# Design review of a minibinder against a MazF family protein

The target is a MazF family transcriptional regulator, or possibly one domain of it. Its site combines a largely hydrophobic strand surface with neighboring loops.

Target sequence: MTRSGTVFESGDIVLVPFPFTNMSQTKLRPVFILSNRTYNRSSSDFVCCGITSNLSNKDHSVLLDLKDMKEGTIPKKSRIKFNKIFTLEKTLIIKKVGSVNSKILKSVKSSLFLLLG

Starting binder, 73 residues: MEKFNELMKAAKEQYSEFSPKGQELFERFEKSGSDDDLVLFYWELRPDDGESKFPEIERLFVEVIIELVKANQ

Modelled complex:
Amino acid sequence: MTRSGTVFESGDIVLVPFPFTNMSQTKLRPVFILSNRTYNRSSSDFVCCGITSNLSNKDHSVLLDLKDMKEGTIPKKSRIKFNKIFTLEKTLIIKKVGSVNSKILKSVKSSLFLLLG
Amino acid sequence: MEKFNELMKAAKEQYSEFSPKGQELFERFEKSGSDDDLVLFYWELRPDDGESKFPEIERLFVEVIIELVKANQ
Repeated sequence: MTRSGTVFESGDIVLVPFPFTNMSQTKLRPVFILSNRTYNRSSSDFVCCGITSNLSNKDHSVLLDLKDMKEGTIPKKSRIKFNKIFTLEKTLIIKKVGSVNSKILKSVKSSLFLLLG
Repeated sequence: MEKFNELMKAAKEQYSEFSPKGQELFERFEKSGSDDDLVLFYWELRPDDGESKFPEIERLFVEVIIELVKANQ
């Protein structure tokens, strides 16, 4: 079973190594893919934002509940921090966890669009 | 594999210290052996910020997750 031919899409949630460098082992973190299928297919990298289980800070984030997953699942409510944007090499993707439903994806995109003005 | 056995031993020794959800997810992984269930357990176990309660288990999980994902490719 291979990932050959798999193209990631906006709304996918994947695990990546955290580049935390305290000389301890690598940790894995979930990230939310923002870049669209066309970009992800043709580029060596992808654009994403962070996901946190810290629900107390609601600024610039969208709540993600377990029921909001179109594919796969998550173990606990989380927030998609759409203002914490960064670019990663696709080769860092360890595993796809799942993808959010269209309601969440639309909410993230519209909120990010408003943030950008 | 040797890391998988180390992980299972460590997790069983600390099972009573996991959250109820963590216990549920560990048992699910134990039965299924799937990398999907292992990922869910790892996500529940790890803190977003602050110090890990189970640093050795988390390190072992990372190694095992990578191996299981490679084996399923």

The target's strands supply I13, L15, L28, P30, K95 and V97, and its loops supply T52 to N54 and T73 to K76. The binder faces them with helices 3 and 4 and the connecting loop. All structures and outcomes here are computed rather than measured, so real binding may differ. Each variant is made from and compared with the reference, the best design up to that point.

Variant 1. L40M with I65T is predicted to bind worse. On binder helix 3, M40 keeps leucine's contacts with target T73 and I74 and adds P75, while T65 on helix 4 still meets target L28. Elsewhere, binder W43, E44 and V69 lose their contacts with target I13, P75 and K95, respectively. The longer methionine or the more polar threonine may unsettle the packing.

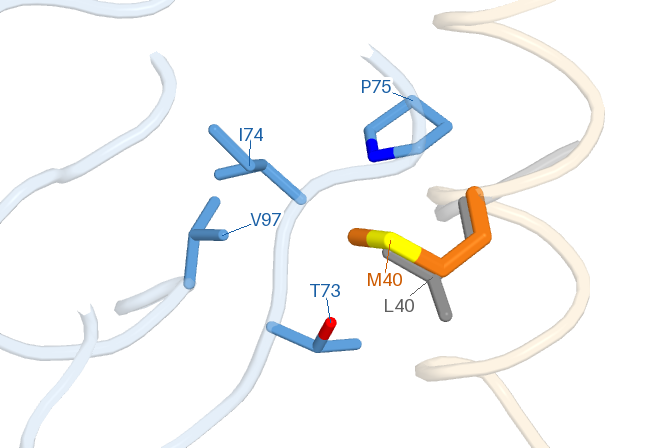
L40M beside target T73, I74, P75 and V97, with the old side chain gray, the new one orange and target residues blue. Dashes in these pictures mark polar contacts in a single prediction; a bond that most other predictions lack is treated as absent in the text.

Variant 2. K3T leaves predicted binding essentially unchanged. Neither lysine nor threonine at this helix 1 position makes a lasting contact with the target, which probably explains the indifference.

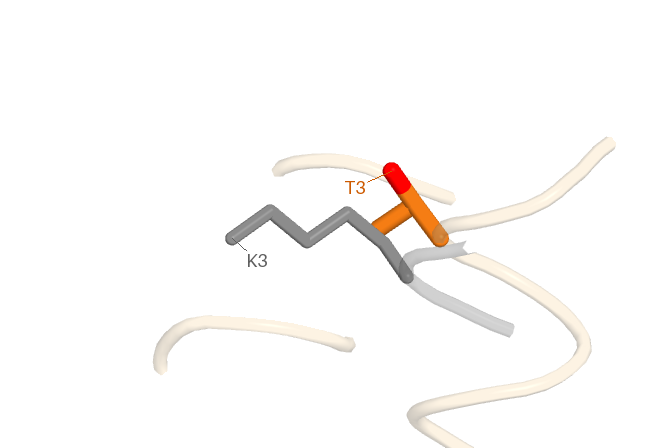
K3T, with no target residue near enough to show.

Variant 3. V39R with R59K is strongly disfavored by the calculation. In the reference, V39 on helix 3 rests against target L15 and K95, while R59 on helix 4 has no stable partner. The variant cannot be placed reliably. A long, positive arginine plausibly fits badly beside a leucine and a lysine, though its effect is not separated from that of R59K.

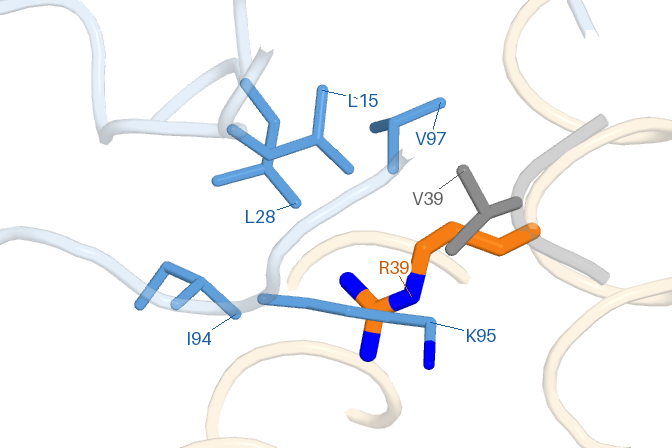
V39R overlaid on the reference pose, near target L15, L28, I94, K95 and V97.

Variant 4. With W43D and V69W, predicted binding is greatly reduced. Binder W43, on helix 3, normally spans target I13, P30, I74, P75 and V97, and V69 on helix 4 touches target K95. No dependable complex emerges for the variant. A small charged aspartate probably cannot cover that hydrophobic patch, and extra bulk at position 69 may also interfere.

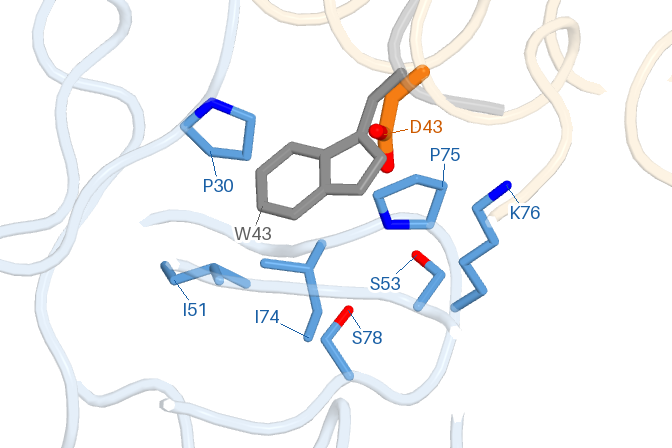
W43D overlaid on the reference pose, with target residues including P30, I74, P75 and K76.

Variant 5. The calculation disfavors L40W with E44D. These helix 3 positions face the same target loop, L40 at T73 and I74, and E44 at P75. The variant's placement is uncertain, so crowding by tryptophan and lost reach with aspartate are only possibilities.

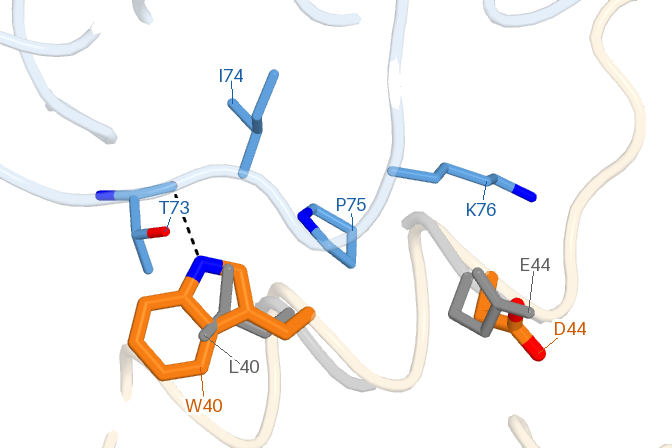
L40W and E44D beside target T73, I74, P75 and K76.

Variant 6. S34Y with D48E, both in binder loops, is predicted to bind worse. Position 34 has no regular target contact before or after. E48 retains aspartate's hydrogen bonds to target T52 and the S53 backbone, losing only the packing against S53. That small difference does not clearly explain the result.

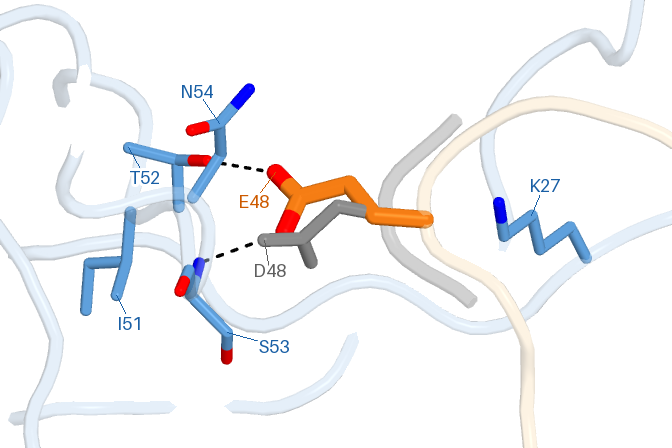
D48E near target K27, I51, T52, S53 and N54.

Variant 7. Y42H with F61L improves predicted binding, and this variant replaces the starting design as the reference. On helix 3, H42 keeps tyrosine's hydrogen bond to the backbone of target L28 but no longer packs against that residue. Position 61 on helix 4 has no persistent target contact as either residue. Binder D48 gains a contact with target N54, but the contacts alone do not show which substitution helps.

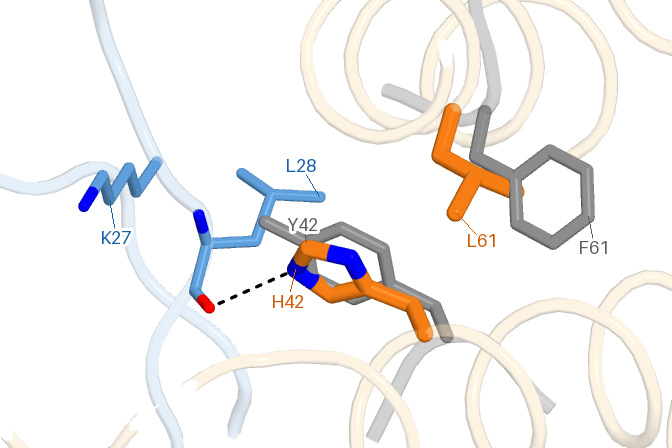
Y42H and F61L with target K27 and L28.

Variant 8. W43E is predicted to bind far worse. Glutamate still touches target P30 and P75, but loses I13, I74, V97 and the hydrogen bond that tryptophan makes to S53 in this reference. This single substitution suggests that the patch needs a broad nonpolar side chain and accommodates a charge poorly.

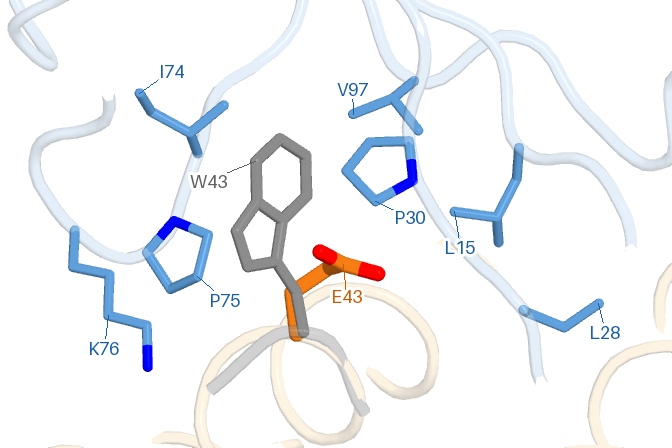
W43E among target L15, L28, P30, I74, P75, K76 and V97.

Variant 9. D48Q makes little difference to predicted binding and is not carried forward. Glutamine stays against target S53 and N54 but gives up the hydrogen bonds to T52 and the S53 backbone, while binder L40 loses contact with target I74. Those hydrogen bonds appear to add little, perhaps because water can replace them.

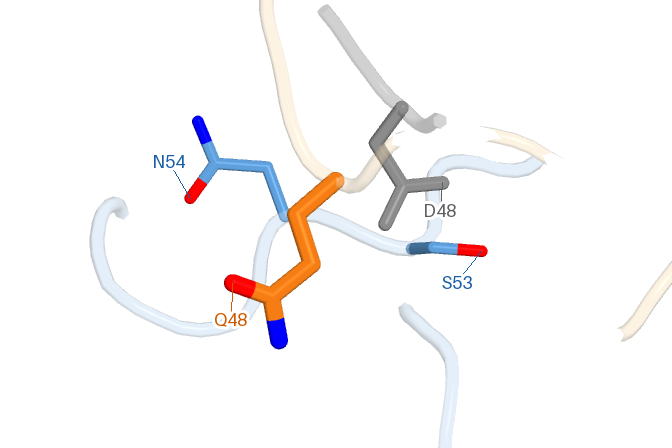
D48Q beside target S53 and N54, with the reference binder overlaid on the variant's pose.

Variant 10. With D48E alone, predicted binding is about the same, and the reference keeps D48. Despite its extra length, glutamate preserves the hydrogen bonds and the packing along target T52 to N54. This points toward S34Y, or the combination, as the difficulty in variant 6, although the reference has since changed.

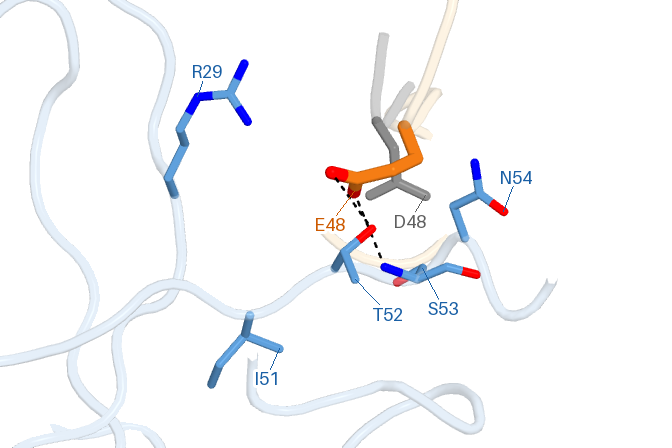
D48E with target R29, I51, T52, S53 and N54.

Variant 11. L40V with V62L sharply reduces predicted binding. V40 touches target P75 in place of T73 and I74. On helix 4, L62 keeps valine's contacts with target T26 and L28 but loses K27, and binder D48 loses target N54. Valine's shorter reach and lower helix propensity may matter at position 40, as may the added bulk at position 62.

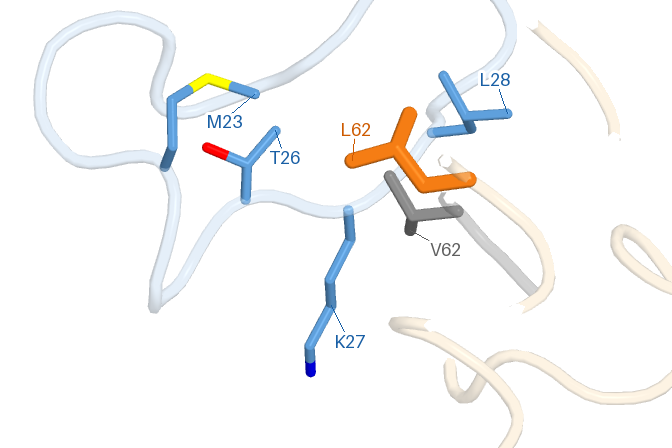
V62L near target M23, T26, K27 and L28.

Variant 12. K21F with V39Q is heavily disfavored by the calculation. In the reference, K21 on helix 2 lies against target P75, and V39 against target L15 and K95. The variant has no trustworthy binding geometry. As in variant 3, a longer polar side chain at position 39 may spoil nonpolar packing, but K21F could contribute too.

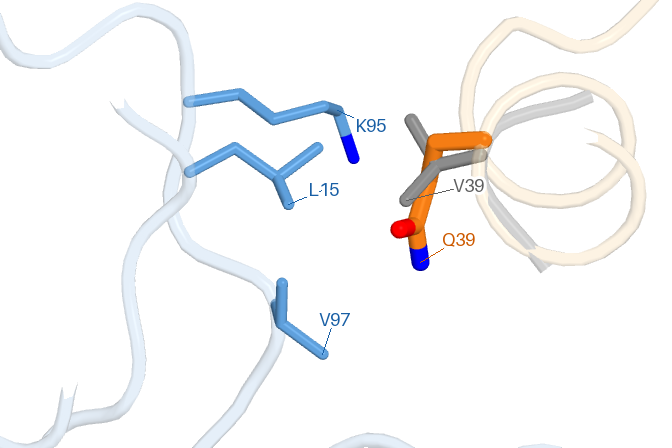
V39Q beside target L15, K95 and V97.

Variant 13. Predicted binding is reduced by L40F. Phenylalanine keeps target T73 but trades I74 for P75, while binder W43 loses target I13 and binder E44 loses P75. A new salt bridge from binder E58 to target K27 does not make up the difference. The same W43 and E44 losses appear in variant 1, suggesting that leucine's shape helps its neighbors seat.

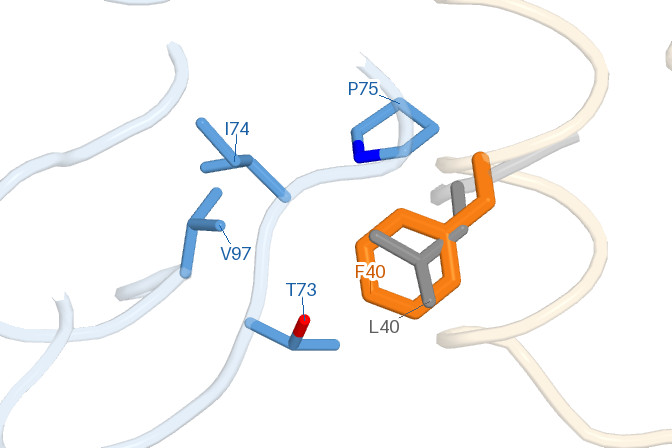
L40F with target T73, I74, P75 and V97.

Variant 14. W43M with D48E is predicted to bind worse. Methionine holds target P30, I74, P75 and V97 but loses I13 and the hydrogen bond to S53. E48 hydrogen bonds to target T52 and S53, though it no longer packs against S53. Since D48E alone is neutral, W43M is the likely cause. The penalty is milder than with glutamate, consistent with partial hydrophobic coverage.

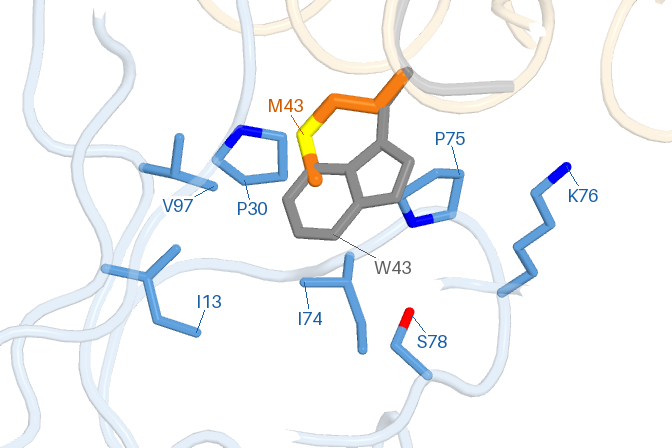
W43M among target I13, P30, I74, P75, K76, S78 and V97.

Variant 15. H42Y is favored by the calculation and gives the new reference, with L61 retained. Restoring tyrosine keeps the hydrogen bond to the backbone of target L28 and recovers the packing against it, although binder D48 loses its packing with target N54. The larger ring probably covers the leucine better, which implies that the gain in variant 7 comes from F61L.

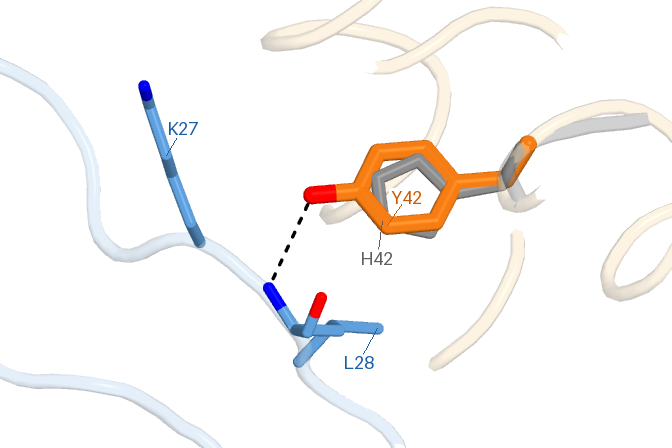
H42Y beside target K27 and L28.

Variant 16. With V39M and E44K, predicted binding is reduced. M39 keeps target K95 but exchanges L15 for V97. K44 still meets target P75 but loses glutamate's salt bridge and backbone hydrogen bond to K76. Binder D35 and R46 gain contacts with target K95 and K76, respectively, while binder K21 loses P75 and W43 loses I13. Repulsion between the lysines, a poor fit of methionine, or both may be responsible.

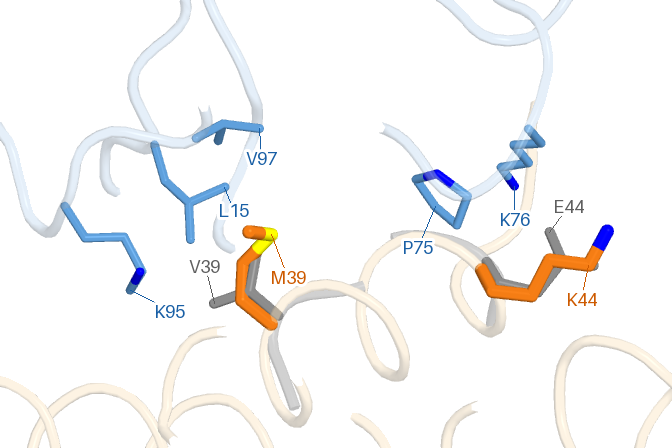
V39M and E44K with target L15, P75, K76, K95 and V97.

The best design overall is variant 15: MEKFNELMKAAKEQYSEFSPKGQELFERFEKSGSDDDLVLFYWELRPDDGESKFPEIERLLVEVIIELVKANQ

It differs from the start only by F61L, yet is predicted to bind far better, with a confidently modelled interface. L61 makes no sustained target contact, so the benefit is presumably indirect, perhaps through the way the binder's helices pack together.

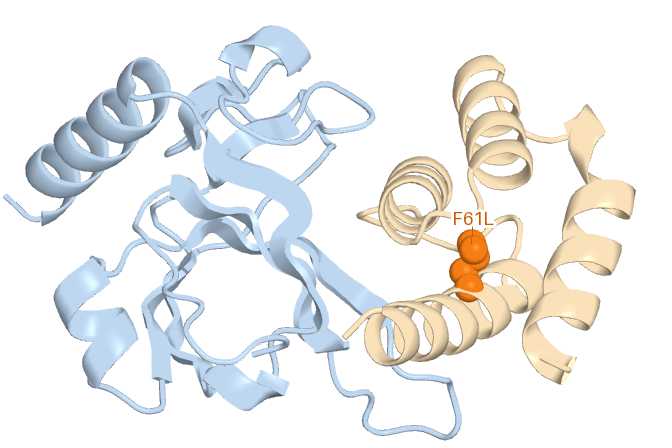
The final complex, with the target pale blue, the binder pale orange and the F61L side chain as orange spheres.

The predictions favor an interface carried by binder helix 3. They prefer a large aromatic W43 over the patch around target P30 and I74, a compact nonpolar V39 against target L15 and K95, and L40 against target T73 and I74. Binder Y42 supplies both a ring and a hydrogen bond to target L28. Around this center, the best model pairs acidic binder D35 and D36 with target K95, and E44 with target K76, while nonpolar V62, I65 and V69 add packing from helix 4. Leucine is favored over phenylalanine at binder position 61, and position 48 accepts aspartate, glutamate or glutamine.

The calculation disfavors acidic or smaller side chains at binder position 43 and phenylalanine at 40. On the weaker evidence of paired substitutions, it also argues against longer side chains at 39, the other replacements tried at 40, and a positive charge at 44.